# Fitting a nanobody to the aromatic face of a cold-shock protein

This cold-shock protein from Streptomycetaceae posed a problem of mixed chemistry. Its strands displayed a tryptophan and several phenylalanines among lysines and other polar residues, so a binder had to cover greasy rings without stranding the charges and hydrogen-bonding groups beside them. All structures and outcomes here were computed, and none was tested by experiment.

Target sequence: MSYDNKAEGQVKWFNSEKGFGFIAQDSEPDKPLPDVFVHYSAIIVEPGKYRELVDGQRVRFLITRGQKGLQAEEVEPLSKPVQGAHHRH

Starting nanobody: EVQLVESGGGLVQPGGSLRLSCAASGRTSSIKIMAWFRQAPGQEREFVAGIRWSDGSTLYADSVRGRFTNSRDNSKNTLYLQMNSLRAEDTAVYYCAATKYDFPLSFNSVEPYEYWGQGTLVTVSS

In silico complex, binder last:
Amino acid sequence: MSYDNKAEGQVKWFNSEKGFGFIAQDSEPDKPLPDVFVHYSAIIVEPGKYRELVDGQRVRFLITRGQKGLQAEEVEPLSKPVQGAHHRH
Amino acid sequence: EVQLVESGGGLVQPGGSLRLSCAASGRTSSIKIMAWFRQAPGQEREFVAGIRWSDGSTLYADSVRGRFTNSRDNSKNTLYLQMNSLRAEDTAVYYCAATKYDFPLSFNSVEPYEYWGQGTLVTVSS
């Protein structure tokens, strides 16, 4: 039920130091959709994992509409672009 | 580092006009978006107008659309706000803001804006 109402897209950019970025929504060619703001606190992570995203990462999320614009909630990473602890900065 | 310096504020009668300027200096080549915000006493900073630096596309808050015009001079890294038909409710400190991040101009929150000027006071009073 909840998956039927969620959007999907790719992270356009995410600044790990500042903890926010924007997601480009998947859209039909004739119906472009606006980018959606994501704050790190909205990212769903497994215990022990960092609350961060990387450019191009696929995500599933809810959209909240407020006066300041669209914001992502319950952001679920759908791909894992980095491998374990060995692939840290 | 980017520095922003606003100028052009002052006292004007209702129906009058002012032109604000915001000169950007420093590492300005990274700027993607510039915007004007304003803050009246006791209020939060309110989006007024934004411009995408690459193509000059602009968006205005509903409260100023048709009265204010955003424009730029790329050769001087300067953003202008032409304010016409001024009203008492336009009284505020006007701030110039800039960022290296690209995002929809309709996202009119302060969070993505990295650099801010010190502000210039506009008073509209009889």
């Amino acid at each position: 039920m909840s998956y039927d109402n969620k959007a999907e897209g790719q992270v356009k950019w995410f600044n790990s130091e500042k903890g926010f970025g924007f997601i480009a929504q998947d859209s039909e060619p004739d119906k472009p959709l606006p980018d959606v703001f994501v704050h790190y606190s909205a990212i769903i992570v497994e215990p022990g994992k960092y609350r961060e995203l990387v450019d191009g990462q696929r995500v599933r999320f809810l959209i909240t509409r407020g006066q300041k614009g669209l914001q992502a909630e319950e952001v679920e990473p759908l791909s894992k672009p980095v491998q374990g602890a060995h692939h840290r900065h | 580092e980017v520095q922003l310096v606003e100028s052009g504020g002052g006292l004007v009668q209702p129906g009058g006009s002012l032109r604000l300027s915001c000169a950007a200096s420093g590492r300005t080549s990274s700027i993607k978006i510039m915007a004007w915000f304003r803050q009246a006493p006791g209020q939060e900073r309110e989006f007024v107008a934004g411009i995408r630096w690459s193509d000059g596309s602009t968006l205005y808050a509903d409260s100023v659309r048709g009265r204010f015009t955003n424009s730029r001079d790329n050769s001087k890294n300067t953003l202008y706000l032409q304010m016409n038909s001024l009203r008492a409710e336009d009284t505020a400190v006007y701030y110039c803001a800039a960022t290296k991040y690209d995002f929809p101009l309709s996202f009119n929150s302060v969070e993505p804006y990295e650099y801010w000027g010190q502000g210039t006071l506009v008073t509209v009073s009889s």

Residues were numbered sequentially along each chain, not by an antibody scheme. The starting nanobody engaged through CDR3. Its Tyr101 lay against target Trp13 and hydrogen-bonded to target Asn15, while its Phe103, Pro104 and Phe107 gathered around target Phe22. Each mutant was made from, and compared with, the best design so far, called the parent.

## P104D/F107L

The CDR3 pair P104D/F107L was predicted to impair binding. In the parent, Pro104 rested on target Phe22 and Asp35, and Phe107 covered target Phe22, Phe37, Lys68 and Gly69. The mutant could not be placed reliably. A carboxylate near target Asp35 may have been repelled, or leucine may have covered the rings less well.

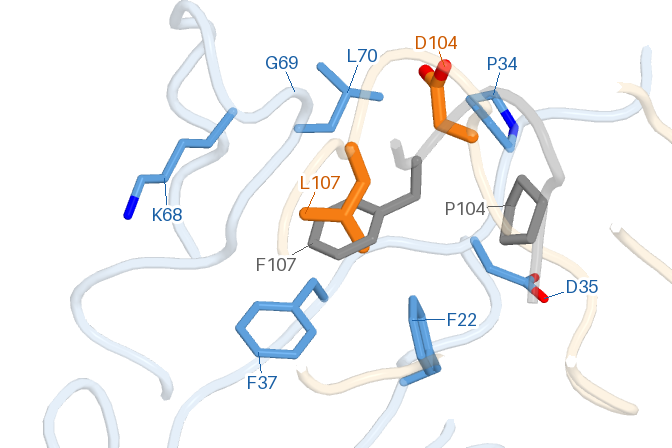
P104D/F107L near target Phe22, Asp35 and Phe37, with old side chains gray, new ones orange and target residues blue. In every panel, a dashed line is a polar contact in that particular model; the description keeps to bonds found in a majority of the models.

## F103G/N108L/E114P

F103G/N108L/E114P was expected to hurt badly, and no dependable complex emerged. Glycine removed a ring from target Phe22, leucine replaced an asparagine whose backbone bonded to target Lys68, and proline replaced a glutamate that only grazed target Lys18. Lost packing and a distorted CDR3 were both plausible causes.

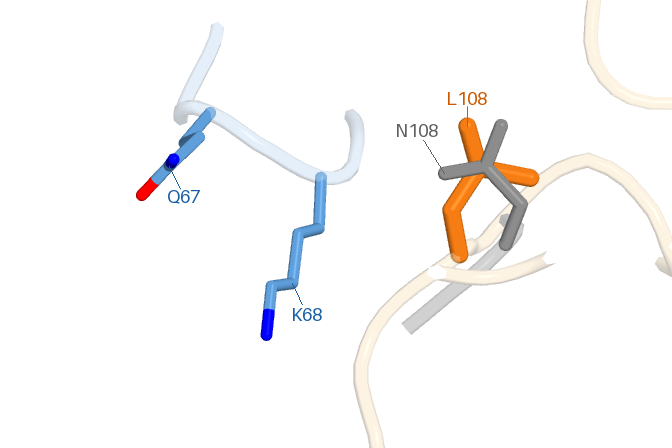
N108L beside target Gln67 and Lys68.

## D102E/F107W/E114D

With D102E/F107W/E114D, binding was predicted to be severely impaired. Binder Asp102 had made a salt bridge with target Lys12 and a backbone hydrogen bond to target Trp13. Each mutation kept its chemical class, yet the pose became uncertain, perhaps because a longer acid or a bulkier ring no longer fitted.

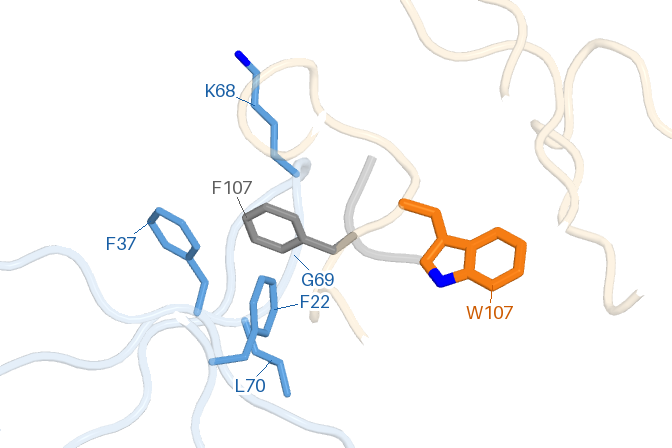
F107W laid onto the parent's pose, near target Phe22, Phe37 and Lys68.

## W53L/F107Y/S109G

W53L/F107Y/S109G was predicted to improve binding greatly, and this mutant became the parent. Binder Tyr107 kept a ring against target Phe22, Phe37 and Lys68, while Gly109 only brushed the lysine on which serine had rested. Position 53 in CDR2 made no lasting contact before or after.

New packing appeared elsewhere: binder Asn108, Glu111 and Pro112 met target Lys68, Phe37 and Phe22, respectively. Glycine may have let the loop settle closer, and tyrosine's hydroxyl may have suited the polar rim, but no single mutation could be credited.

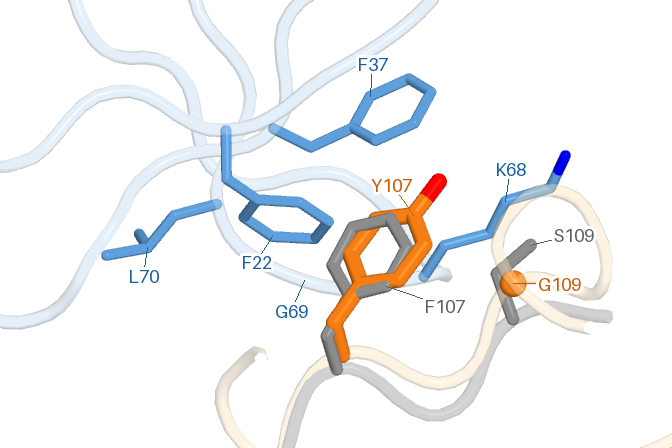
F107Y/S109G against target Phe22, Phe37 and Lys68.

## D102N/Y107A/P112F

Combining D102N/Y107A/P112F was expected to hurt greatly. The binder lost the charge paired with target Lys12, the ring spanning target Phe22 and Phe37, and the compact proline on that same Phe22. No reliable pose remained to show which mattered most.

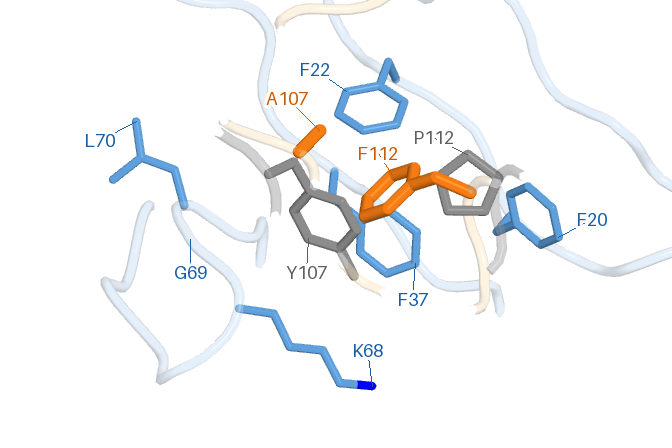
Y107A/P112F overlaid on the parent's pose, with target Phe20, Phe22 and Phe37.

## N108Q/V110A

N108Q/V110A was expected to help and was carried forward. Binder Gln108 kept the backbone-to-backbone hydrogen bond with target Lys68, a bond that needs no particular side chain, though asparagine's packing there was not seen in this model. Neither valine nor alanine at binder position 110 held a steady contact. The contacts did not explain the gain.

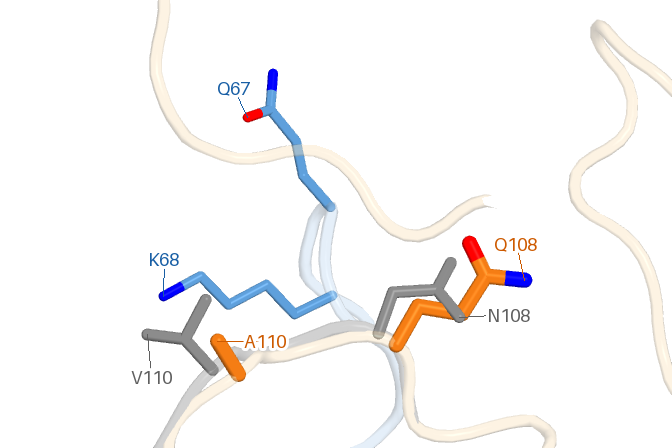
N108Q/V110A near target Gln67 and Lys68.

## P104T

On its own, P104T was predicted to improve binding, giving a new parent. Proline had leaned on target Phe22 and Asp35. Threonine left the ring but stayed against the aspartate, adding hydrogen bonds that involved both residues' backbones. Unlike proline, it offers a backbone NH and a hydroxyl, which probably suited this polar loop.

Binder Ser106 also gained hydrogen bonds to the backbones of target Asp35 and Leu70. Together these apparently outweighed a new approach of like charges, binder Arg52 and target Lys12.

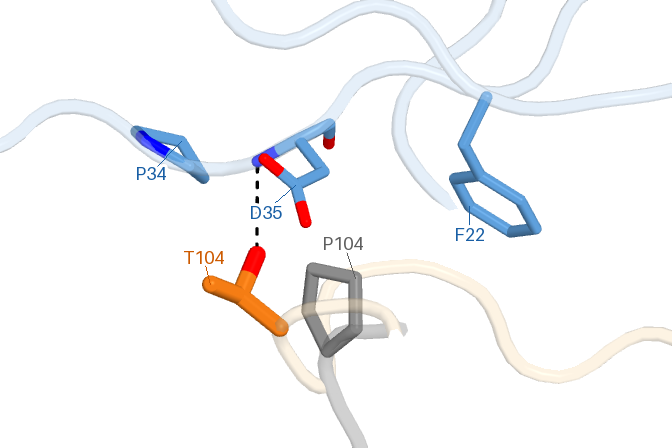
P104T beside target Phe22, Pro34 and Asp35.

## Y107L

Y107L was predicted to impair binding sharply. Leucine still reached target Phe22, Phe37 and Lys68 but lost tyrosine's contact with target Gln71. Hydrophobicity alone seemed insufficient: a flat ring with a polar tip probably matched both the target's rings and their rim better.

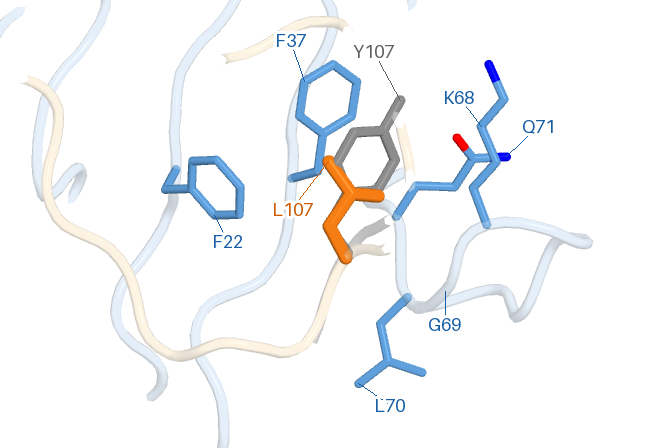
Y107L among target Phe22, Phe37, Lys68 and Gln71.

## D102A

The single mutation D102A was expected to hurt. In this parent, Asp102 no longer showed a salt bridge, and alanine preserved its backbone bond to target Trp13. Farther along the binder, Thr104 gained packing on target Pro34, but Ser106 lost its hold on target Asp35 and Leu70. Aspartate may therefore have helped position the loop.

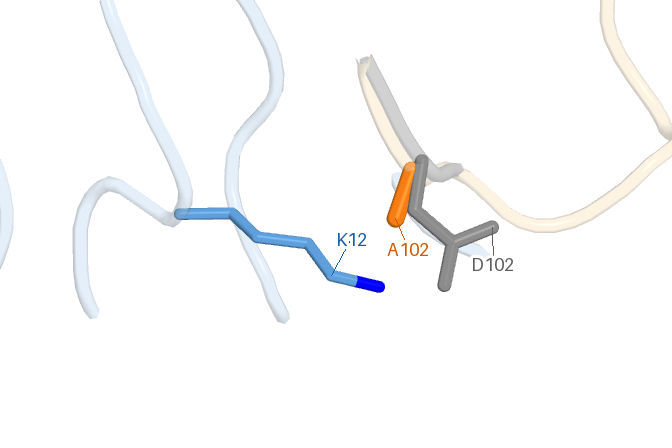
D102A near target Lys12.

## I31L/D102N

For I31L/D102N, the prediction was impaired binding. Position 31 in CDR1 had no steady contact either way, and binder Asn102 retained the bond to target Trp13. Again binder Thr104 met target Pro34 while binder Ser106 let go of target Leu70. Since asparagine nearly matches aspartate in shape, the missing charge was a suspect, although I31L could not be excluded.

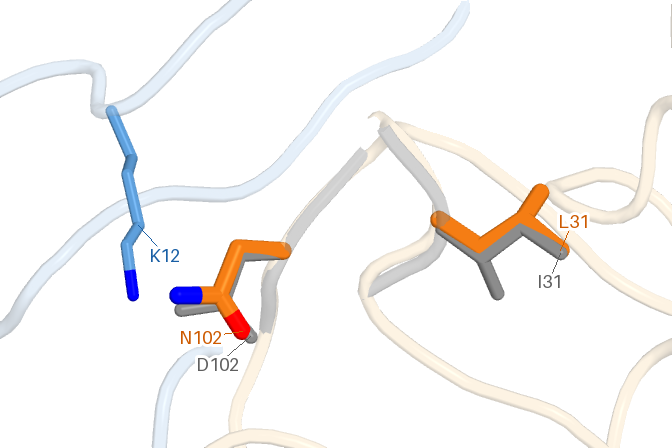
I31L/D102N, shown with target Lys12.

## Y101E/D102R/F103N

Y101E/D102R/F103N was expected to hurt severely and left no trustworthy pose. Polar side chains replaced the binder's rings on target Trp13 and Phe22, and the charge between them was reversed. Much of the nonpolar cover for this patch was probably lost.

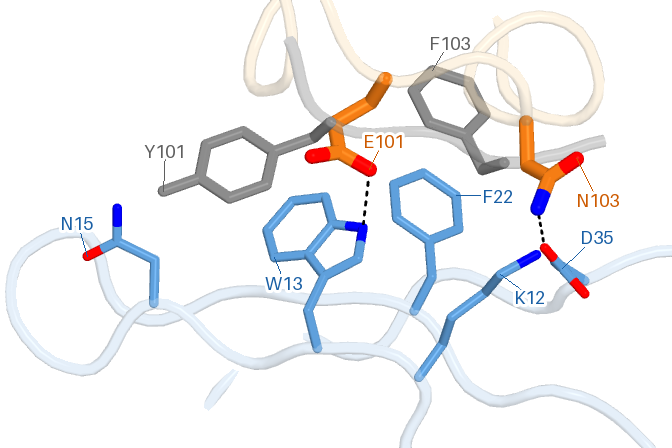
Y101E/F103N near target Trp13, Asn15 and Phe22.

## D102R

D102R alone was predicted to impair binding greatly. The backbone bond to target Trp13 survived and binder Thr104 picked up target Pro34, but binder Ser106 lost its hydrogen bonds to target Asp35 and Leu70. The penalty exceeded alanine's, suggesting that a bulky cation near target Lys12 added to the cost of removing the acid.

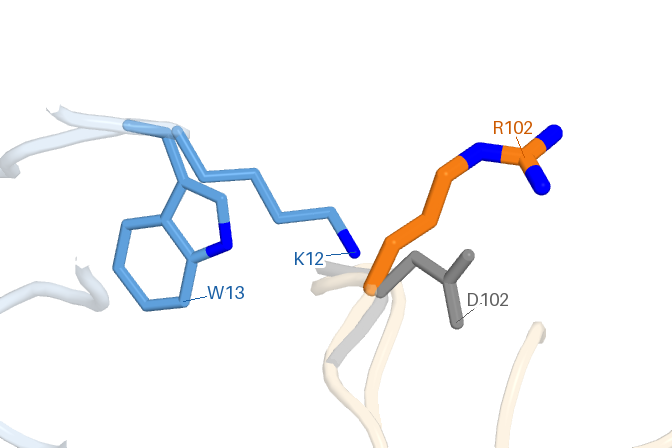
D102R beside target Lys12 and Trp13.

## Y101F/Y107H

Y101F/Y107H was expected to hurt. Binder Phe101 still lay on target Trp13, and binder His107 kept target Phe22, Phe37 and Lys68 but missed Gln71. Binder Ser106 also stopped packing against target Leu70. The smaller histidine ring may have been an incomplete substitute, though the hydroxyl lost at position 101 could have contributed.

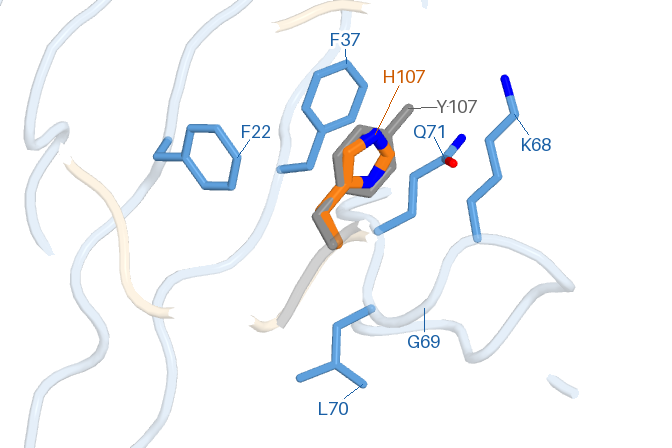
Y107H among target Phe22, Phe37, Lys68 and Gln71.

## D102K/Y107V/G109R

The mutations D102K/Y107V/G109R were predicted to impair binding heavily, with no clear placement on the target. They put cations at positions that had lain near target Lys12 and Lys68 and removed the ring over target Phe22 and Phe37. Repulsion and lost packing were both likely.

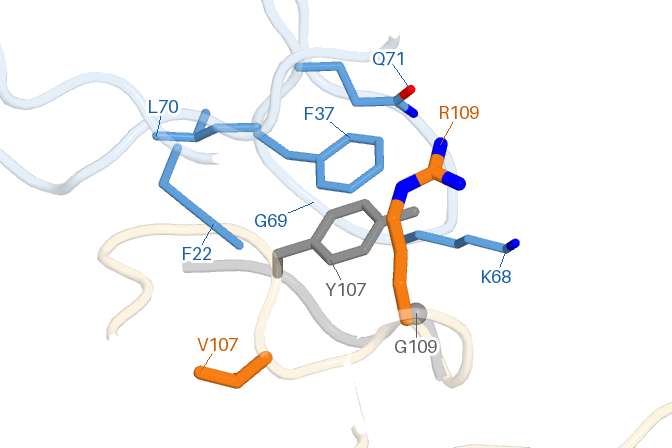
Y107V/G109R laid onto the parent's pose, by target Phe22, Phe37 and Lys68.

## D102Y/F103V

D102Y/F103V was expected to hurt a great deal, and its pose was unresolved. The binder gave up its acid, and short, branched valine replaced the ring on target Phe22. A new ring one position earlier apparently could not compensate.

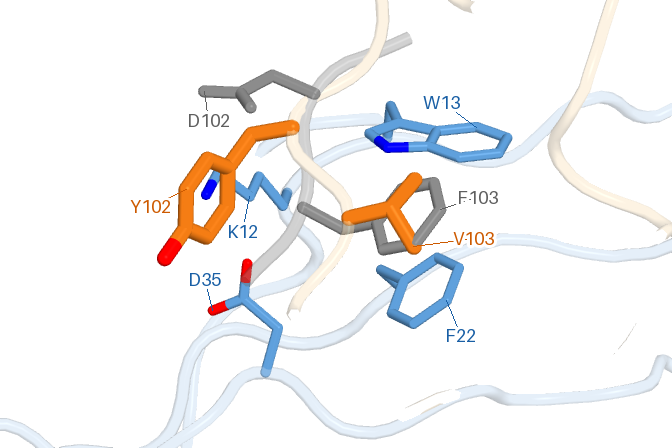
D102Y/F103V near target Lys12, Trp13 and Phe22.

## F103W/Y107R/G109R

With F103W/Y107R/G109R, binding was predicted to be greatly impaired, and the nanobody shifted. Its Trp103 still met target Phe22, but its Arg107 found no stable partner and its Ser106 lost target Asp35 and Leu70. Binder Arg109 lay against target Phe37 and Lys68 and hydrogen-bonded to target Gln71, at the price of bringing like charges together. These contacts seemed a poor exchange for tyrosine's.

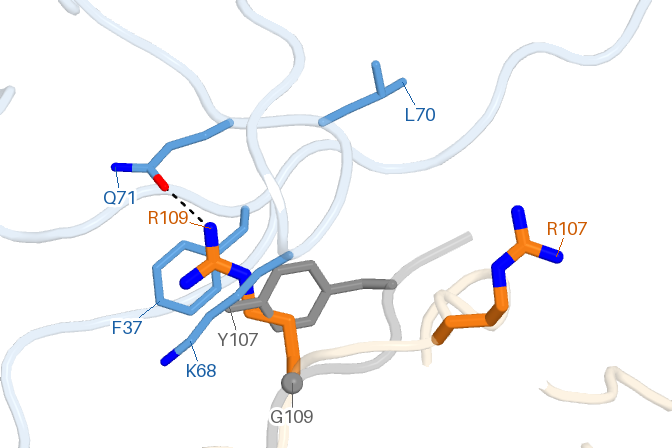
Y107R/G109R with the parent laid onto the new pose, near target Phe37, Lys68 and Gln71.

## What the target favored

The best design carried W53L/P104T/F107Y/N108Q/S109G/V110A and was predicted to bind far better than the starting nanobody.

Final sequence: EVQLVESGGGLVQPGGSLRLSCAASGRTSSIKIMAWFRQAPGQEREFVAGIRLSDGSTLYADSVRGRFTNSRDNSKNTLYLQMNSLRAEDTAVYYCAATKYDFTLSYQGAEPYEYWGQGTLVTVSS

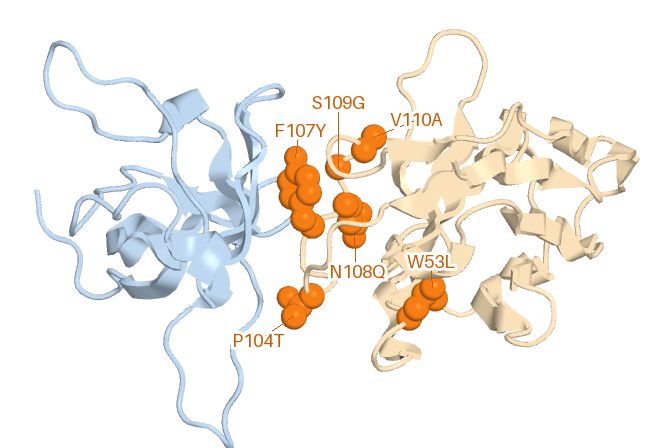
The final complex, with the target pale blue, the binder pale orange and side chains that differ from the start as orange spheres.

The predictions favored a CDR3 that met rings with rings: binder Tyr101 on target Trp13, binder Phe103 on target Phe22, and binder Tyr107 across target Phe22 and Phe37, reaching Gln71. Binder Pro112 and Glu111 extended this cover, the latter also forming a salt bridge with target Lys68.

Around that core, they favored aspartate at binder position 102 and small hydrogen-bonding residues, Thr104 and Ser106, facing target Asp35 and Leu70. Binder Gln108 paired its backbone with target Lys68, with glycine following it in the loop. They disfavored replacing the tyrosine at 107 with a nonaromatic side chain, removing the acid at 102, and adding positive charge near the target's lysines.